The nanobody in this run covered a largely hydrophobic patch on a HIT domain-containing protein from Pseudomonas, where the face of a helix lay beside the exposed edge of a strand. All the structures and binding effects described here were predicted by computation, and none was measured.

The target sequence: MFALDSRLQQDTLPVGDFPLCRLVLMNDAQYPWFILVPRRDEISELFQLDTDDQQQLWQETTALAEMLKDTFGADKMNVATLGNMVSQLHMHVIVRRCGFHADSDTHSTHIRTV

The starting nanobody: QVQLQESGGGLVMTGGSLRLSCAVSGRISDSDVIAWFRQAPGKEREFVSGMLLLGSLTYSADSVKDRFTISRDKTKNTVYLQMNSLKPEDTAVYYCAAGKTILALIFGAEKEFDYWGQGTQVTVSS

Structure prediction before any mutation:
Amino acid sequence: MFALDSRLQQDTLPVGDFPLCRLVLMNDAQYPWFILVPRRDEISELFQLDTDDQQQLWQETTALAEMLKDTFGADKMNVATLGNMVSQLHMHVIVRRCGFHADSDTHSTHIRTV
Amino acid sequence: QVQLQESGGGLVMTGGSLRLSCAVSGRISDSDVIAWFRQAPGKEREFVSGMLLLGSLTYSADSVKDRFTISRDKTKNTVYLQMNSLKPEDTAVYYCAAGKTILALIFGAEKEFDYWGQGTQVTVSS
């Protein structure tokens, strides 16, 4: 049974479900930071998905990235999967604009929102 | 520039089902969100369920997510709300609305939706 990793669940806002992936949005990010999570049990690596799921993940990722670039007027879309803190397979889709960032007047990793 | 027309409302007994339809016409793109809102007498209009047309990304409010399903027939440009296990508290006027970006789905707030249908009444009796 699919369940979102508790750290992802705690740190994100649900956006919706694609046919394969749950889409969530990071709560306190300075940029629009989306995460796609394939709804498959016990998957931590891309190569553990079967070929059809790998293709579907890529289709959902690239479609989302292109739409987000247009929606947010991004100069750059960063797409990556990183498992340093959370082993559940997840794809980061991050909107970046050159010269855009919150005033970052601290050297801490704390990010404040509203 | 987007026109929305709801249908399928009516009277139904508790535990029953209805399917609402929203016919969508005019200028529509994959970045658009089609959503259902509802307004009970004396209450504010609230988000029920929505779909970003790109890839059929869907989200439903917690109160209905196990009972209501949003879907689309692309060939008819129609978005449906299948309502199952209906309860008296589901009694409301249901509105179809259109917003221009994924933000409409993320926030689910009236201000994110620029186009609205006329509404269809759903009444769930005991």

Numbering runs sequentially along each chain and follows no antibody scheme. At the start, the binder's CDR2 lay along target residues Pro14 to Phe18 and reached Ala63 and Met67 on the helix. CDR3 rested on the target's Met67, Thr71, Phe72, Val15 and Phe34.

Round 1 put phenylalanine in place of the binder's Leu57 and leucine in place of Thr101, and predicted binding was much weaker. In CDR2, Leu57 had fitted against the target's Gly16, Asp17, Phe18 and Leu23, while Thr101 in CDR3 had touched target Thr71. The variant had no reliable binding pose. Either larger side chain might have crowded its site.

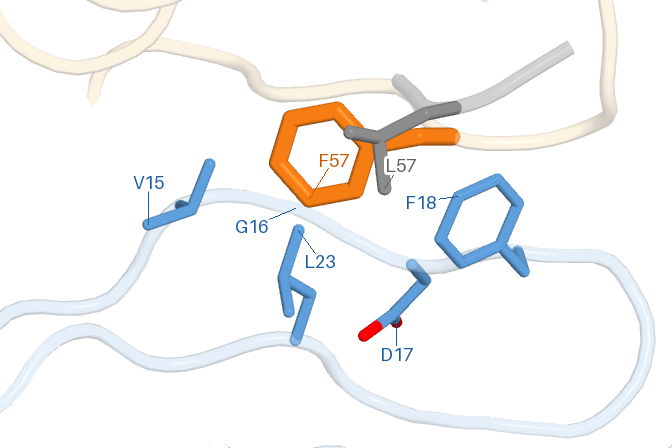
Phenylalanine in place of Leu57, overlaid on the earlier pose near target Gly16, Asp17, Phe18 and Leu23, with the old side chain gray, the new one orange and target residues blue. Here and below, any dashes link polar atoms that lie close in one sampled model; only those that persist from model to model count as bonds in the text.

With tyrosine in place of Ser56 and tryptophan in place of Ile102, round 2 came out behind the starting design in the prediction. Tyr56, like the serine, only grazed the target's strand and following loop. Ile102 had touched target Met67, whereas Trp102 also reached Phe34, Leu68, Thr71 and Phe72 and hydrogen-bonded to Thr71. However, the binder's Tyr59 lost target Pro14 and Val15, and its Thr101 lost Thr71. The bulky ring may have gained its contacts by shifting the rest of the binder.

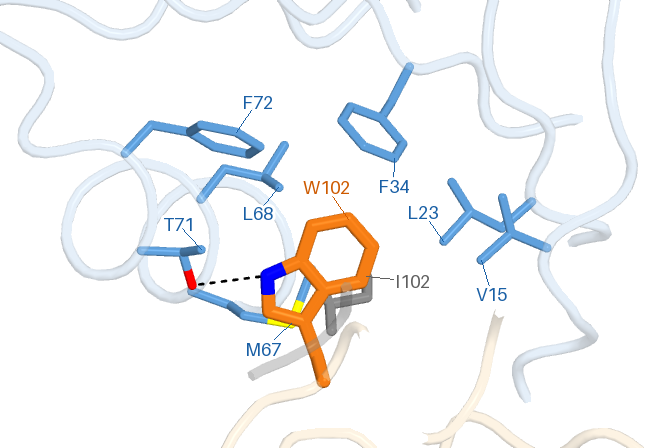
Tryptophan in place of Ile102, among target Phe34, Met67, Leu68, Thr71 and Phe72.

Round 3 tried arginine in place of both Ser31 and Lys100, and predicted affinity increased. Ser31 in CDR1 had hardly reached the target's Met67. The longer arginine lay against that methionine and formed a salt bridge with target Asp70, while position 100 made no lasting contact before or after. The salt bridge was the likelier cause, though the changes were not separated. Both were carried into the new running best.

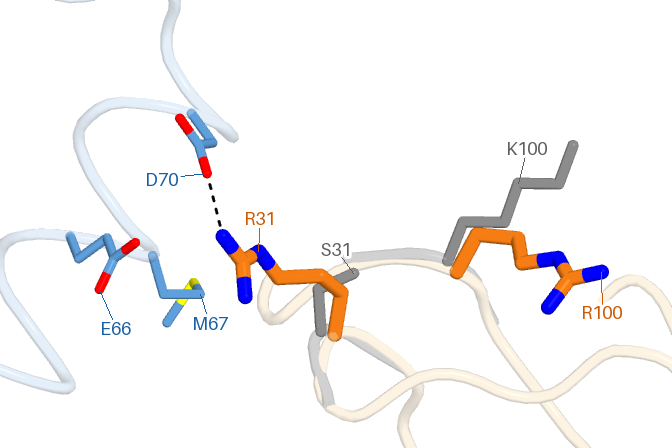
Arginine in place of Ser31 and Lys100, with target Glu66, Met67 and Asp70.

In round 4, isoleucine in place of Ser56 and serine in place of Thr58 sharply decreased predicted affinity. Ser56 had been peripheral, but the backbone of Thr58 had hydrogen-bonded to the backbone of target Asp17. No convincing pose remained. Serine can make the same bond, but it favors an extended strand less than branched threonine does, which may have mattered.

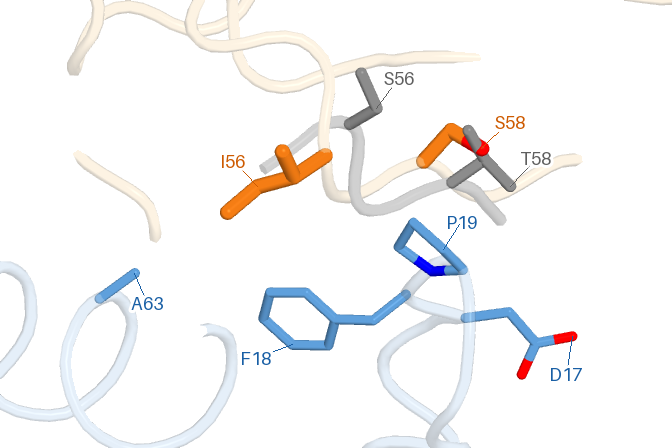
Isoleucine in place of Ser56 and serine in place of Thr58, near target Asp17, Phe18 and Pro19.

Round 5 combined tyrosine in place of Leu57 with serine in place of Tyr59, and it fell far behind in the prediction. Tyr59 had covered the target's Pro14, Val15 and Gly16, a stretch that serine was probably too small to span. Leucine's site also had to take a larger, more polar ring. The model could not place this variant with confidence.

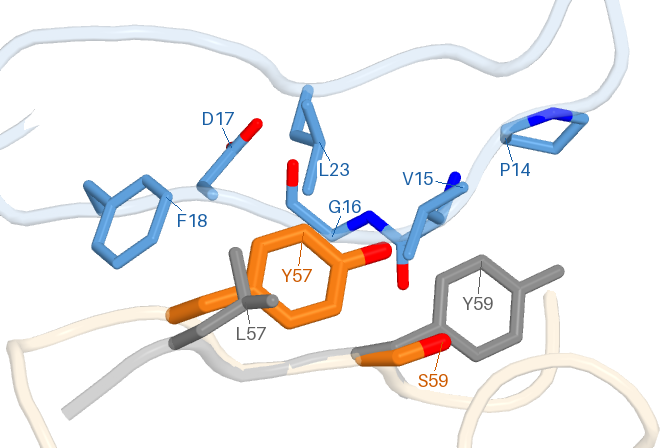
Tyrosine in place of Leu57 and serine in place of Tyr59, overlaid on the earlier pose along target Pro14 to Phe18.

Serine in place of Thr58 returned in round 6, alongside tyrosine in place of Ile102, and predicted binding was far weaker. Neither the backbone bond to target Asp17 nor the contact with Met67 could be traced, because the pose was uncertain. Serine at 58 had now appeared in two large predicted losses, although always with another change.

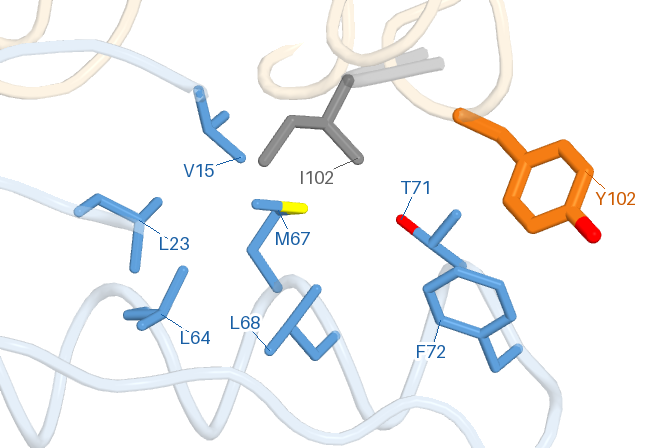
Tyrosine in place of Ile102, overlaid on the earlier pose near target Met67, Leu68, Thr71 and Phe72.

For round 7 the only change was tryptophan in place of Asp32, which came out ahead in the prediction and joined the running best. Neither residue at this CDR1 position touched the target consistently, so the contacts did not explain the gain. An effect on loop shape was possible, as was a benefit from removing a negative charge facing an acidic target.

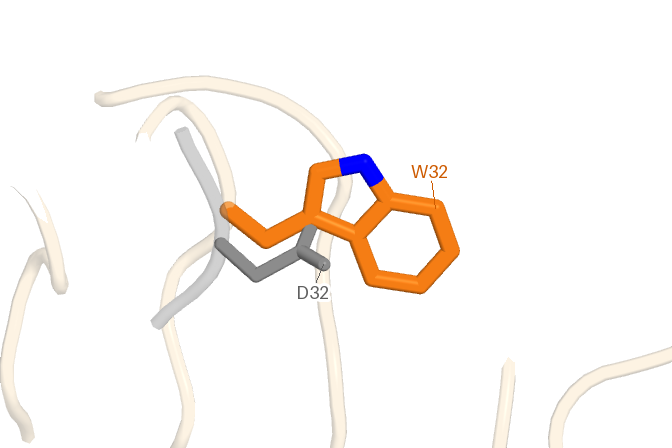
Tryptophan in place of Asp32, with no target residue near enough to be drawn.

Predicted affinity dropped steeply in round 8, with proline in place of Leu57 and glycine in place of Phe107. In CDR3, Phe107 had only brushed the target's Arg112 and Thr113. Proline restricts the backbone and lacks an amide hydrogen, so it could have distorted CDR2 beside the bond to target Asp17, while glycine could have loosened CDR3. No dependable pose emerged.

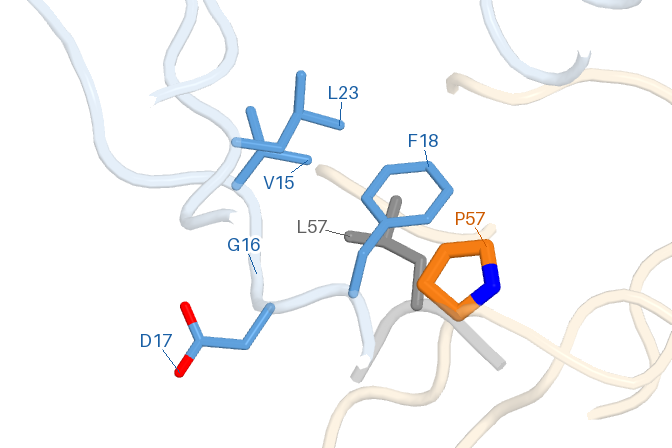
Proline in place of Leu57, beside target Gly16, Asp17, Phe18 and Leu23.

Round 9 tested tryptophan in place of Leu52, and predicted binding was weaker. The CDR2 leucine had scarcely touched target Met67, whereas tryptophan pressed against Phe18, Ala63, Leu64 and Met67. The binder's Ser56 and Leu103 also gained contacts, but its Leu54 lost Met67 and its Ile106 lost Val15. As in round 2, a large ring seemed to displace packing that already fitted.

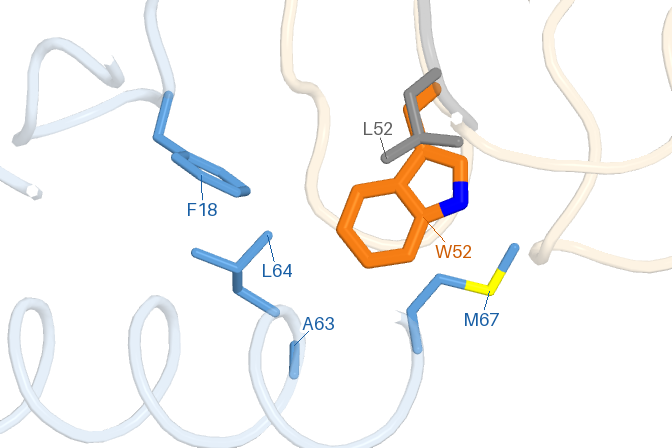
Tryptophan in place of Leu52, with target Phe18, Ala63, Leu64 and Met67.

Isoleucine in place of Leu54, in round 10, left predicted affinity about the same. Leucine had rested on Ala63 and Met67 of the target helix, while isoleucine only skimmed Phe18 and Met67. Close packing at this CDR2 position apparently counted for little. The running best kept leucine.

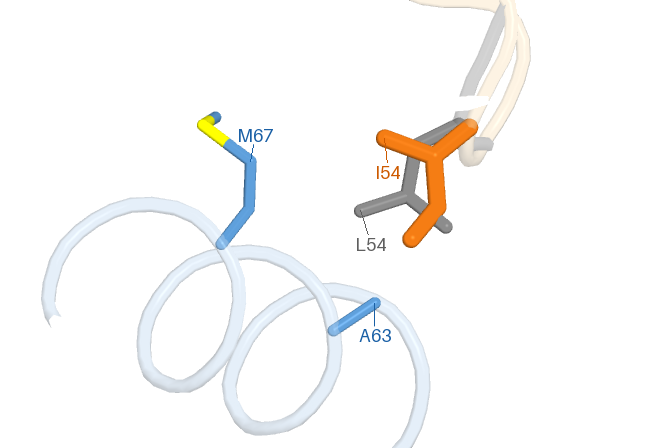
Isoleucine in place of Leu54, near target Ala63 and Met67.

Round 11 put threonine in place of Leu54 and finished roughly level in the prediction. Threonine maintained the contacts with target Ala63 and Met67, although the binder's Leu103 lost Phe72. The position thus seemed to tolerate a smaller, partly polar side chain, but the change was not kept.

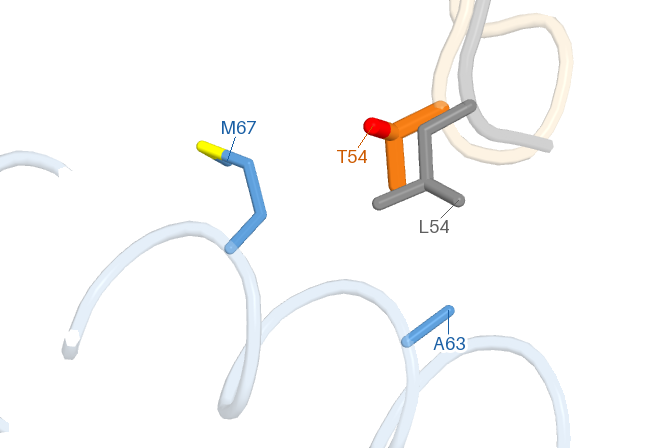
Threonine in place of Leu54, against target Ala63 and Met67.

In round 12, tyrosine in place of Leu57 and leucine in place of Phe107 made predicted binding much weaker. There was no trustworthy pose from which to read new contacts. Since Phe107 had been marginal, the more plausible cause was a ring too large for leucine's spot over target Gly16 and Leu23.

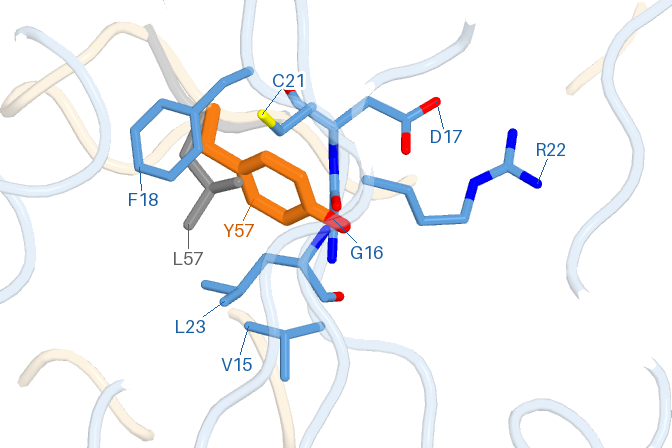
Tyrosine in place of Leu57, overlaid on the earlier pose near target Gly16, Phe18, Arg22 and Leu23.

With isoleucine in place of Tyr59, round 13 decreased predicted affinity. Isoleucine held on to the target's Val15 but gave up Pro14 and Gly16. A short, branched side chain apparently could not replace a flat ring lying along the strand.

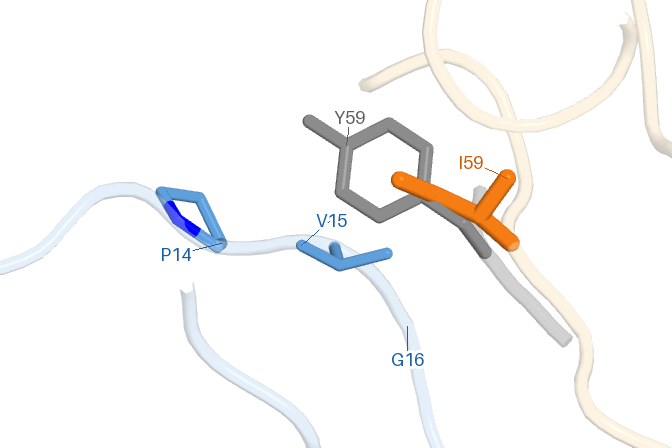
Isoleucine in place of Tyr59, beside target Pro14, Val15 and Gly16.

Round 14 brought leucine in place of Gly55 and arginine in place of Phe107, and predicted binding was stronger. Gly55 in CDR2 had only just reached the target's Phe18 and Pro19. Leucine settled against Phe18, Gln59 and Glu60, apparently filling spare room between loop and helix. Arg107 made only glancing contact with target His110, Ile111 and Arg112. The new packing offered the simpler explanation, but neither change was tested alone. Both entered the running best.

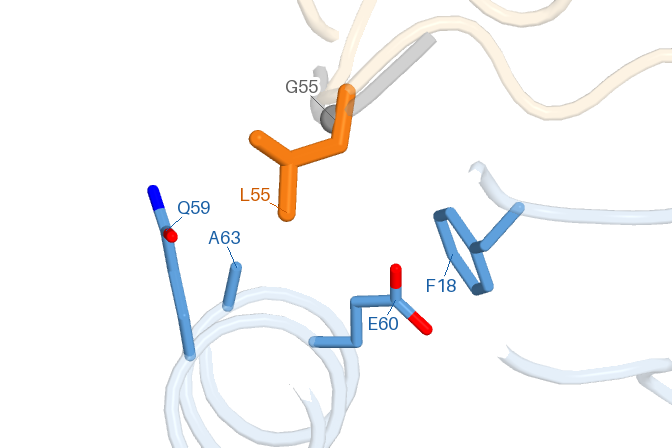
Leucine in place of Gly55, with target Phe18, Gln59, Glu60 and Ala63.

Round 15, with tyrosine in place of Trp32 and glycine in place of Leu57, came out far behind in the prediction. Trp32 had made no stable target contact, whereas glycine removed the whole side chain that had sat on target Gly16, Asp17, Phe18 and Leu23. No credible pose was found. Larger and smaller replacements for Leu57 had fared equally poorly, suggesting a closely matched site.

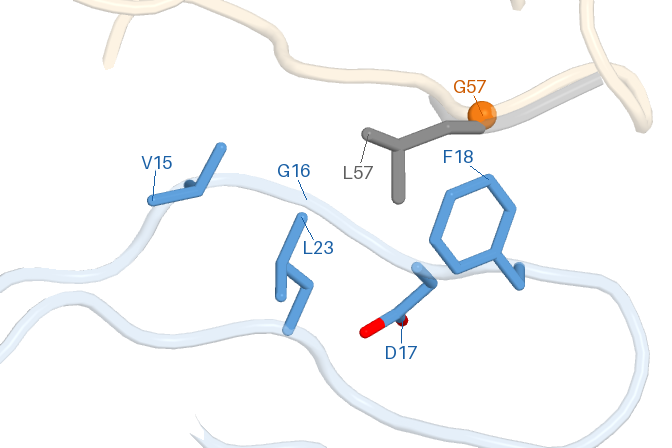
Glycine in place of Leu57, near target Gly16, Asp17, Phe18 and Leu23.

Arginine in place of Tyr59 left predicted affinity essentially unchanged in round 16. By then tyrosine touched the target's Arg112 as well as Pro14, Val15 and Gly16. Arginine retained only Val15 but added a hydrogen bond to its backbone. That bond may have offset the lost packing, as isoleucine could not. Tyrosine stayed.

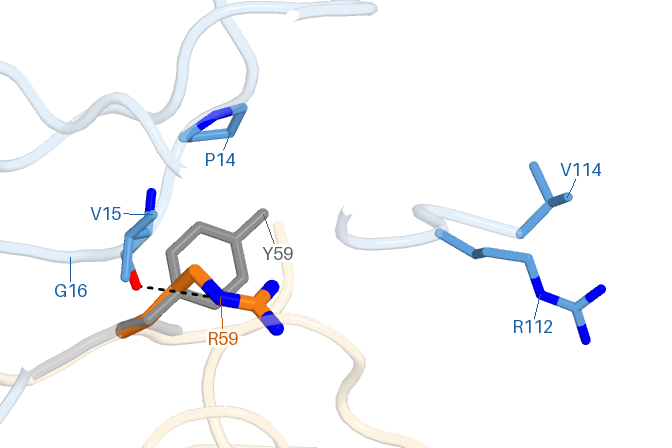
Arginine in place of Tyr59, with target Pro14, Val15, Gly16 and Arg112.

The best design overall was the one from round 14, carrying Arg31, Trp32, Leu55, Arg100 and Arg107. It came out far ahead of the start in the prediction, with a confidently modelled interface.

Its sequence: QVQLQESGGGLVMTGGSLRLSCAVSGRISDRWVIAWFRQAPGKEREFVSGMLLLLSLTYSADSVKDRFTISRDKTKNTVYLQMNSLKPEDTAVYYCAAGRTILALIRGAEKEFDYWGQGTQVTVSS

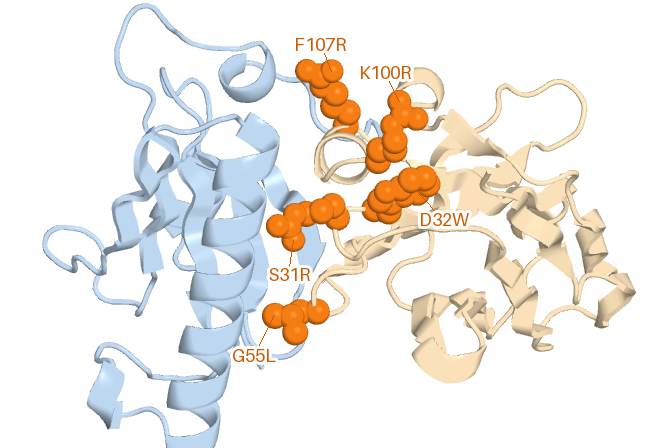
The whole final complex, with the target pale blue, the binder pale orange and side chains that differ from the start as orange spheres.

Along the target's strand, the predictions favored keeping the binder's Leu57 and Thr58, with its backbone bond to Asp17, although neither was changed alone. Position 59 suited tyrosine, or an arginine able to hydrogen-bond to target Val15. Toward the helix, the favored design offered arginine at 31 to the target's Asp70 and leucine at 55 to Phe18, Gln59 and Glu60, while position 54 was tolerant. Tryptophan at 32 helped without direct contact.

In CDR3, that design kept modestly sized Thr101, Ile102, Leu103 and Ile106 on the target's Thr71, Met67, Phe72, Val15 and Phe34, and the backbones of binder Leu105 and Ile106 hydrogen-bonded to target Arg112. The predictions went against variants that replaced Leu57 or Thr58, shortened Tyr59, or put large rings at 52 or 102. They favored additions at the rim that left the central packing in place.